The site on this bacterial UBP-type domain-containing protein poses a problem of mixed chemistry. Much of it is loop, with acidic side chains and exposed backbone lying beside prolines, leucines and aromatic rings. A binder has to cover the nonpolar surfaces while giving the polar groups partners in place of the water it displaces.

The target sequence is: MKCKHLSEIREVTPSADGCEECLKMGSTWVHLRLCLICGHVGCCDSSVNKHATKHFHSSKHPIMQSFEPGEDWRWCYVDQTEV

The binder is a nanobody (VHH), and its starting sequence is: EVQLVESGGGLVQAGGSLRLSCAASGFTSSRSITGWYRQAPGKQRVVVASIYSNGRTTLSNSVKGRFTISRDNAKNTVYLQMNSLKPEDTAVYYCAKREYSFSGHRYYVTEYWGQGTQVTVSS

All structures and binding outcomes described here come from computation, not from measurement. Residues are numbered sequentially along each chain, without an antibody numbering scheme. Every replacement is in the binder, and each design is built from and compared with the running best, initially the starting sequence.

## Design 1: T58→G

With T58→G in CDR2, predicted affinity is about the same, and the starting sequence remains the running best. Neither threonine nor glycine makes a lasting contact with the target in this pose. Binder R56 loses its hydrogen bond to the backbone of target S15, at no apparent cost.

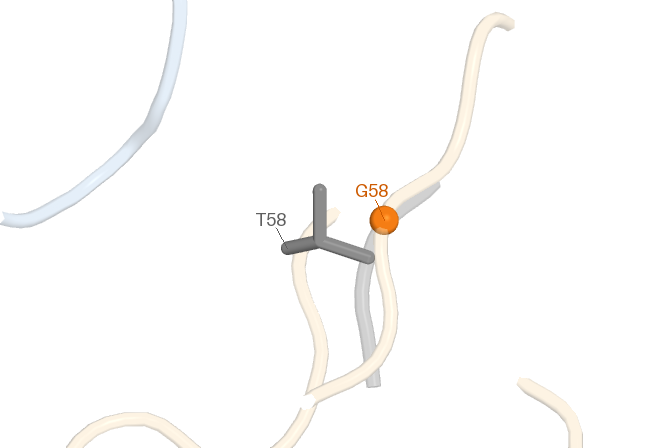
T58→G is shown with the old side chain in gray and the new residue in orange; target residues are blue in close-ups, but none is near enough to appear here. Here and below, any dashes link polar atoms that lie close in one sampled model; the text goes by what most predictions agree on, which may be fewer bonds.

## Design 2: Y107→D

The CDR3 replacement Y107→D scores far below the running best and is set aside. The tyrosine lies against target V12, L34 and L36 and hydrogen-bonds to the V12 backbone, while its own backbone bonds to target Q65. The aspartate variant cannot be placed reliably on the target, so its contacts are unknown. A short, charged side chain is probably a poor substitute for a ring on this nonpolar patch.

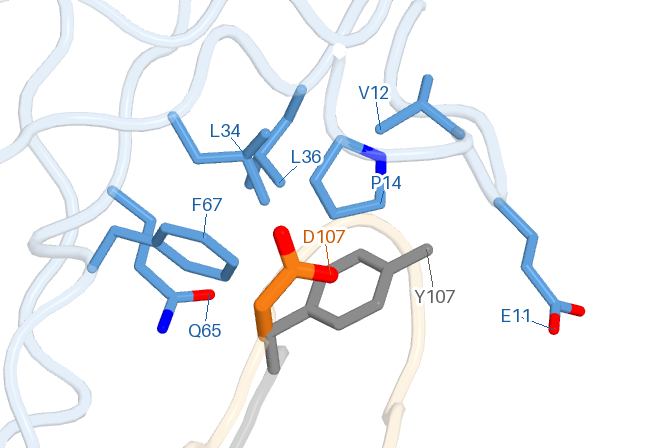
Y107→D is laid onto the earlier design's pose, near target V12, L34, L36 and Q65.

## Design 3: Y52→N

Y52→N, in CDR2, is expected to enhance affinity greatly and gives a new running best. Tyrosine hydrogen-bonds to the backbone of target S15, A16 and D17 and rests against S15 and A16. Asparagine still touches S15 but bonds to the backbone of target P14, and binder I33 gains packing against target P14, A16 and F67.

The smaller residue plausibly lets this target loop settle against I33. That seems to outweigh the losses, which include the hydrogen bonds from binder R56 to target S15 and from binder V109 to target G70. A residue can make many contacts of its own and still stand in the way of a better fit.

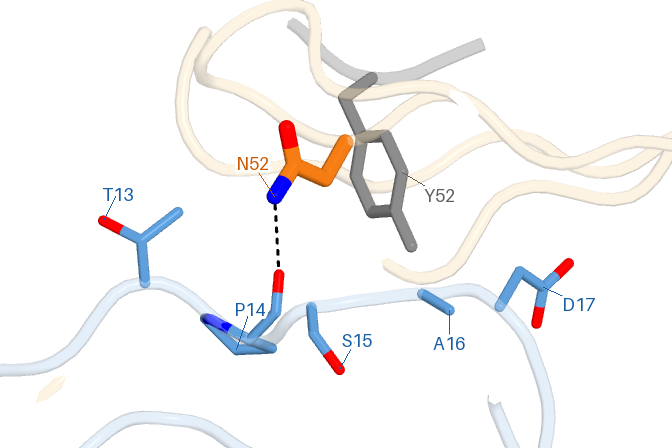
Y52→N is shown beside the target loop from T13 to D17.

## Design 4: Y107→E

With Y107→E, predicted affinity is far lower, so tyrosine stays. Its contacts with target V12, L34, L36 and Q65 are intact in the running best, whereas the glutamate variant yields no trustworthy pose. Glutamate reaches farther than aspartate, but the extra length apparently does not make a carboxylate acceptable among valine and leucines.

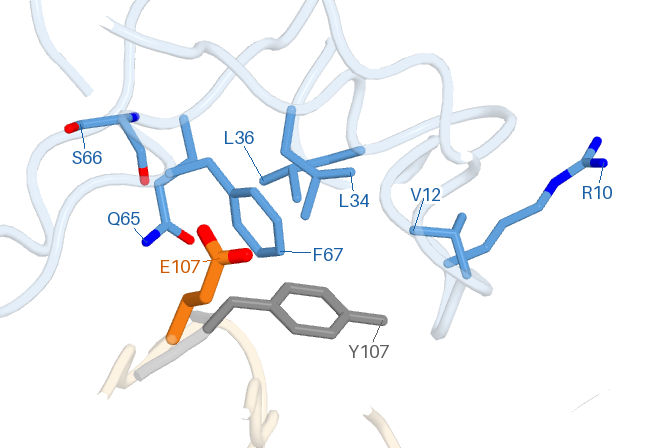
Y107→E is overlaid on the earlier design's pose, with target V12, L34, L36 and Q65.

## Design 5: V109→M

The modelled interface improves with V109→M in CDR3, and the replacement is carried forward. Valine touches target F67 and P69, and the longer, flexible methionine also reaches E68. Elsewhere, binder E111 no longer sits close to the like charge of target D17, although hydrogen bonds from binder G35 to target D17 and from binder R98 to target F67 disappear. Broader packing, reduced repulsion or both could account for the gain.

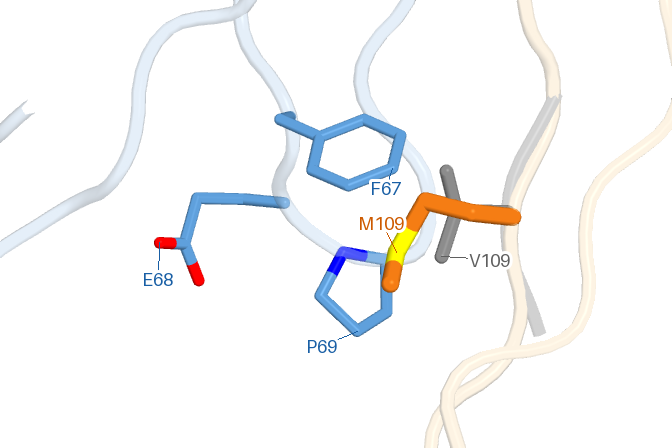
V109→M is shown with target F67, E68 and P69.

## Design 6: E111→Y

E111→Y, late in CDR3, scores about level with the running best and is not adopted. Glutamate only grazes target P69, while tyrosine packs against P69 and D17 and hydrogen-bonds to the latter. However, binder Y37 loses contact with target W29, and binder R56 approaches the like charge of target K24. The gains and losses may simply cancel.

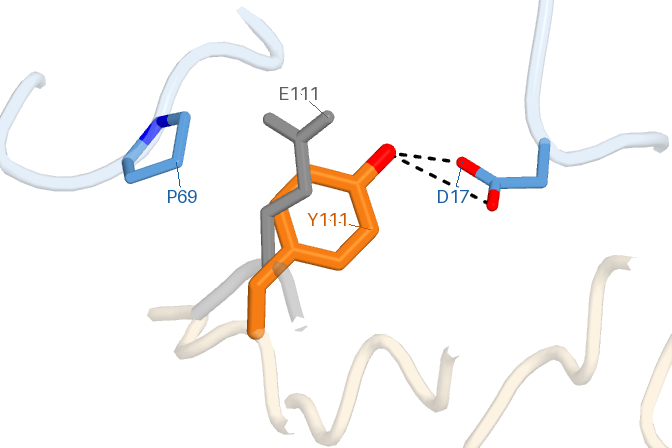
E111→Y is shown with target D17 and P69.

## Design 7: T58→G

Made on the present running best, T58→G is expected to reduce affinity sharply, and threonine is retained. T58 now lies against L23 and K24 in a target helix, and glycine has no side chain to maintain that contact. Binder I33 also loses target P14, and binder Y37 loses target W29. The contrast with design 1 suggests that the intervening replacements have given T58 a role, so tolerance in one pose need not carry over to another.

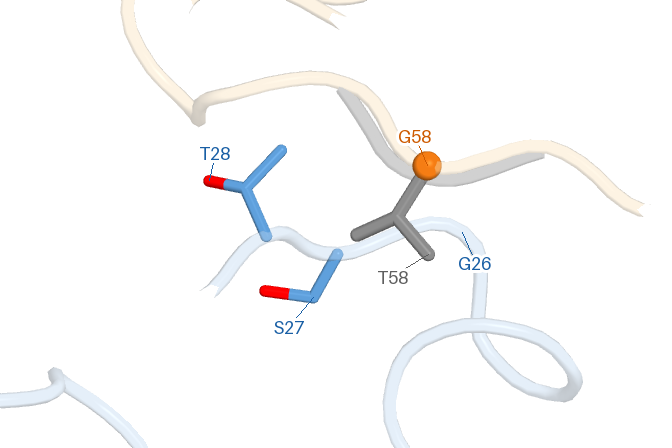
T58→G is shown with the old binder laid onto the new pose, near target G26, S27 and T28.

## Design 8: T58→Y

T58→Y also scores far below the running best and is dropped. No dependable pose emerges to show what becomes of the contact with target L23 and K24. Taken with the glycine result, this suggests a size requirement: threonine may fill a space that glycine leaves empty and tyrosine overcrowds.

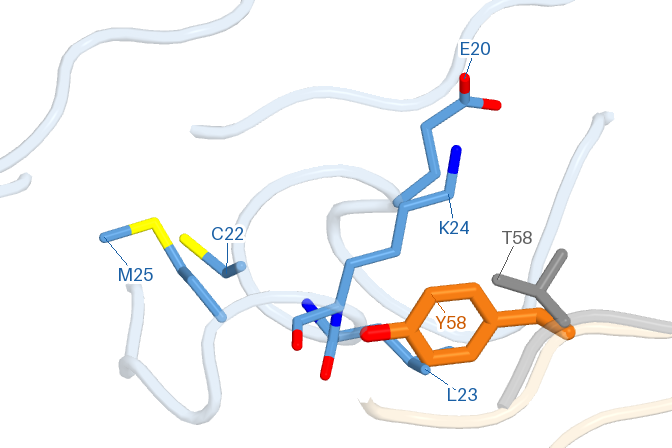
T58→Y is placed on the earlier design's pose, beside target E20, L23, K24 and M25.

## Design 9: I33→T/G35→Y/L59→T/Y100→W

With I33→T/G35→Y/L59→T/Y100→W, spanning all three CDRs, the modelled interface deteriorates greatly, and none of the replacements is kept. I33 covers target P14, A16, D17 and F67, whereas T33 engages only D17, with a hydrogen bond. Y35 bonds to the backbone of D17, a residue that glycine hardly reaches. T59 gives up leucine's faint contact with target L23 and K24, and W100 rests on target P14 as tyrosine does.

Meanwhile, binder Y37 loses both target D17 and W29. Trading nonpolar coverage for a crowd of polar groups around D17 may be the trouble, but no single replacement can be blamed.

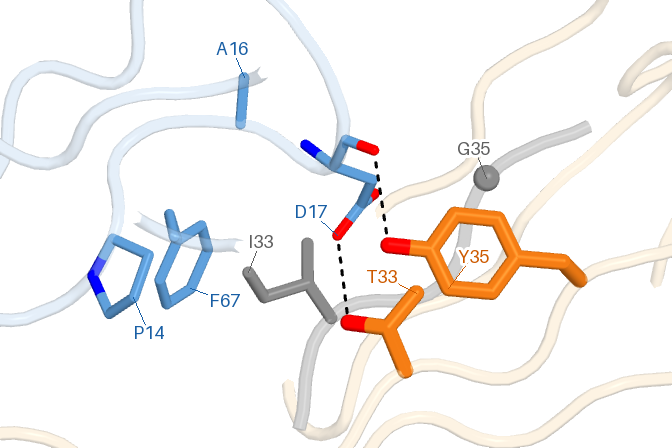
I33→T/G35→Y is shown with target P14, A16, D17 and F67.

## Design 10: T34→R

T34→R in CDR1 leaves predicted affinity essentially unchanged, and the running best stands. Both residues make only marginal contact with target D17, and arginine forms no salt bridge. Adding positive charge near an acidic site is unlikely to help much unless the side chain can reach a partner.

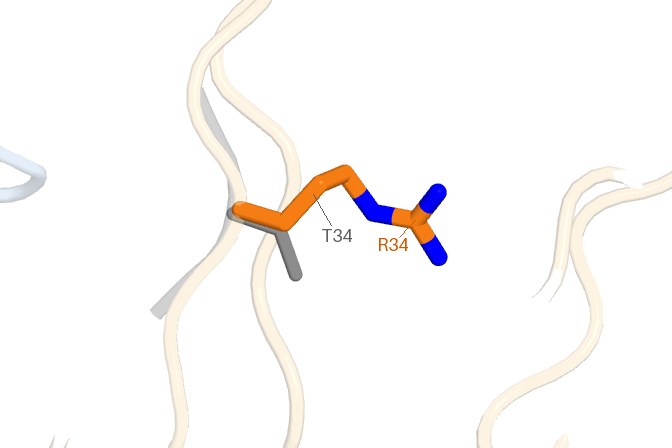
T34→R is shown with no target residue close enough to draw.

## Design 11: F102→L

The F102→L variant, altered in CDR3, is expected to bind about as well as the running best and is not carried forward. Leucine lies against target E11 just as phenylalanine does, so this contact does not seem to need an aromatic ring.

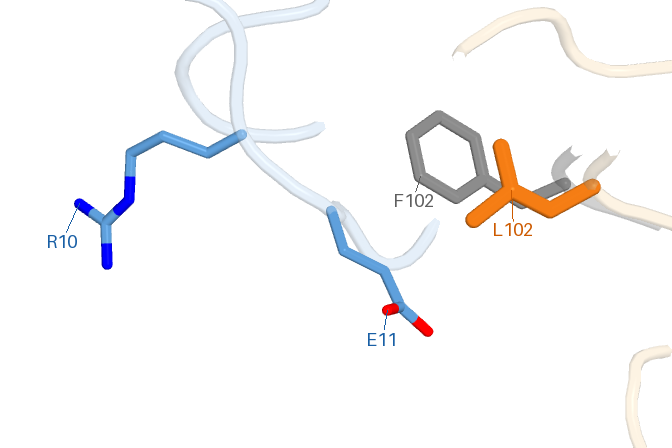
F102→L is shown beside target R10 and E11.

## Design 12: Y107→M

Y107→M is expected to give a much weaker binder, and tyrosine again stays. Methionine preserves the backbone hydrogen bond to target Q65 and touches V12, P14 and L34, but loses L36 and the bond to the V12 backbone. Binder I33 also parts from target F67, and binder Y37 from target W29, while binder R31 gains contact with target E11.

Charge alone therefore cannot explain all the results at position 107. Aspartate, glutamate and methionine all lack a broad ring tipped with a hydroxyl donor, which is probably what this patch favors.

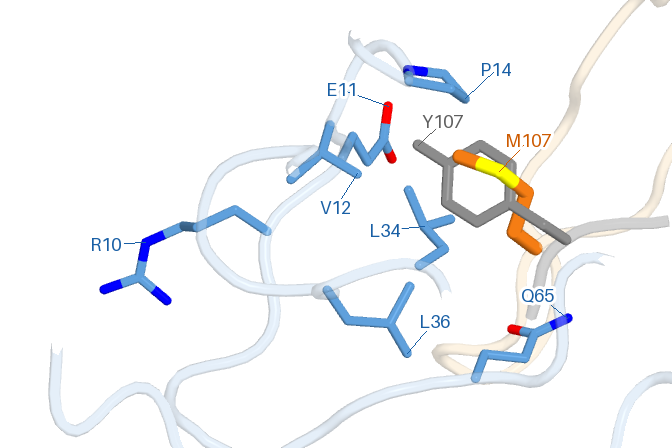
Y107→M is shown among target V12, P14, L34, L36 and Q65.

## Design 13: F102→Y/H105→L/M109→V/E111→Y

The CDR3 combination F102→Y/H105→L/M109→V/E111→Y scores above the running best and takes its place. Y102 keeps the contact with target E11. L105 loses histidine's packing against target I9 but retains the backbone hydrogen bond to target R74. V109, the starting residue restored, now covers target F67, E68 and P69 as methionine does, and Y111, like glutamate, only brushes P69.

These contacts do not explain the gain. It belongs to the set as a whole, especially since E111→Y alone makes little difference in design 6.

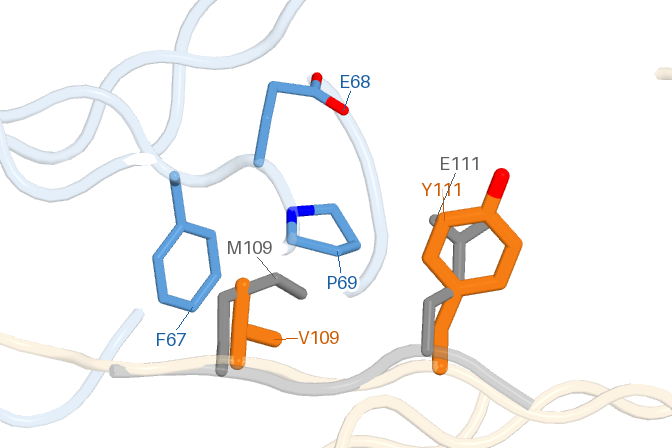
M109→V/E111→Y is shown with target F67, E68 and P69.

## Design 14: R106→M

Predicted affinity is lower with R106→M in CDR3, so arginine remains. Arginine lies along target D72 and R74 and hydrogen-bonds to the D72 backbone, despite the like charge of R74. Methionine removes that repulsion and touches target Q65, D72, W73 and R74, but its side chain cannot donate the hydrogen bond. Binder Y108 also loses contact with D72. The hold on D72 appears to be worth more than the added packing.

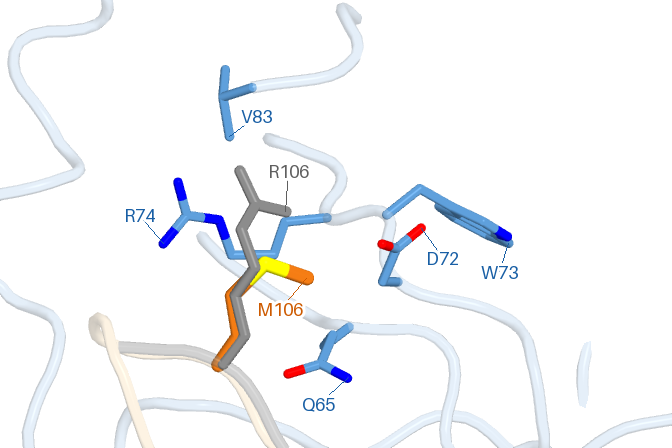
R106→M is shown with target Q65, D72, W73, R74 and V83.

## Design 15: R31→D/N52→D/L59→Y/Y111→F

R31→D/N52→D/L59→Y/Y111→F is expected to reduce affinity greatly and is rejected. In CDR1, D31 forfeits arginine's salt bridge with target E11 and scarcely reaches target D17. D52 loses asparagine's hydrogen bonds to the backbone of target P14 and S15 and merely skims target L23. Y59 finds no stable contact, F111 packs against target P69, and binder I33 loses target P14, A16 and F67.

Aspartate cannot donate hydrogen bonds to backbone carbonyls, and new negative charges may repel this acidic loop. That is a plausible reading, although the replacements are not tested separately.

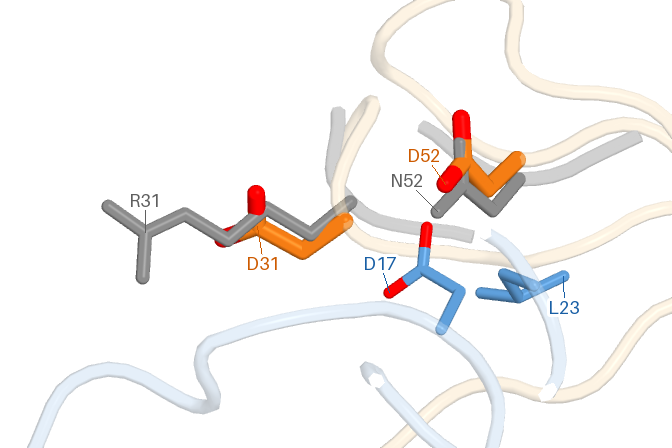
N52→D/R31→D is shown with the old binder laid onto the new pose, near target D17 and L23.

## Design 16: R106→K

R106→K scores on a par with the running best, which keeps its arginine. Lysine preserves the packing against target D72 and R74 and the hydrogen bond to the D72 backbone, and adds a salt bridge with D72. Set beside the methionine result, this suggests that either long, positively charged donor suits the position.

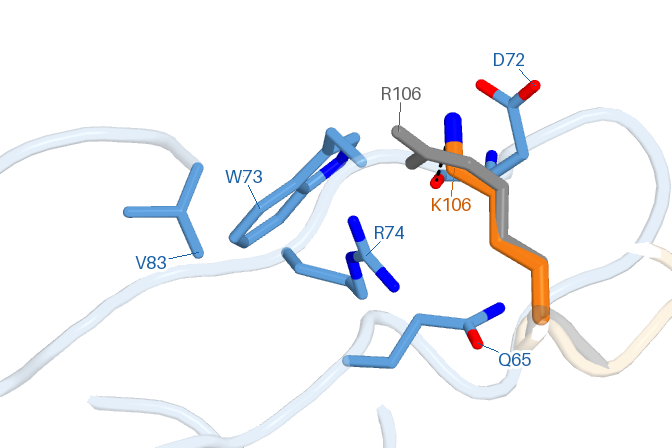
R106→K is shown with target Q65, D72, W73, R74 and V83.

## What the predictions favor

The best design overall is design 13, whose predicted affinity is far higher than that of the start. It differs from the start by Y52→N/F102→Y/H105→L/E111→Y, with position 109 back at valine.

Its sequence is: EVQLVESGGGLVQAGGSLRLSCAASGFTSSRSITGWYRQAPGKQRVVVASINSNGRTTLSNSVKGRFTISRDNAKNTVYLQMNSLKPEDTAVYYCAKREYSYSGLRYYVTYYWGQGTQVTVSS

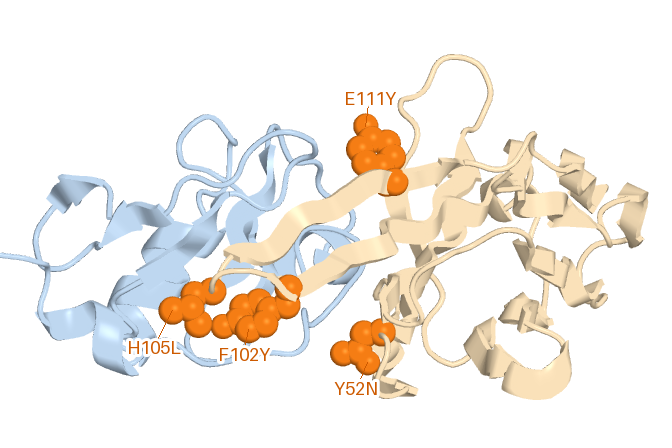
The whole final complex is shown with the target in pale blue, the binder in pale orange and the side chains that differ from the start as orange spheres.

The predictions favor tyrosine at binder position 107, where it covers target V12, L34 and L36 and bonds to the V12 backbone. Along the target loop from P14 to D17, they favor a small, neutral hydrogen-bond donor at binder position 52, with nonpolar I33 packed alongside. In the final model the target's acids have partners: E11 pairs with binder R31, D17 with binder R98 and Y37, and E20 with binder R56.

Binder position 58 does best with compact threonine once it meets target L23 and K24, and position 106 with arginine or lysine facing target D72. Position 109 takes valine or methionine against target F67 to P69, depending on the surrounding sequence. Binder positions 34, 102 and 111 tolerate the single replacements tried.

The predictions disfavor acidic or ringless residues at 107, glycine or a bulky ring at an engaged position 58, and loss of the donor at 106. More tentatively, since the evidence comes from combined replacements, they also disfavor new acids facing the target's E11 to D17 loop, and polar crowding around D17 at the expense of nonpolar packing.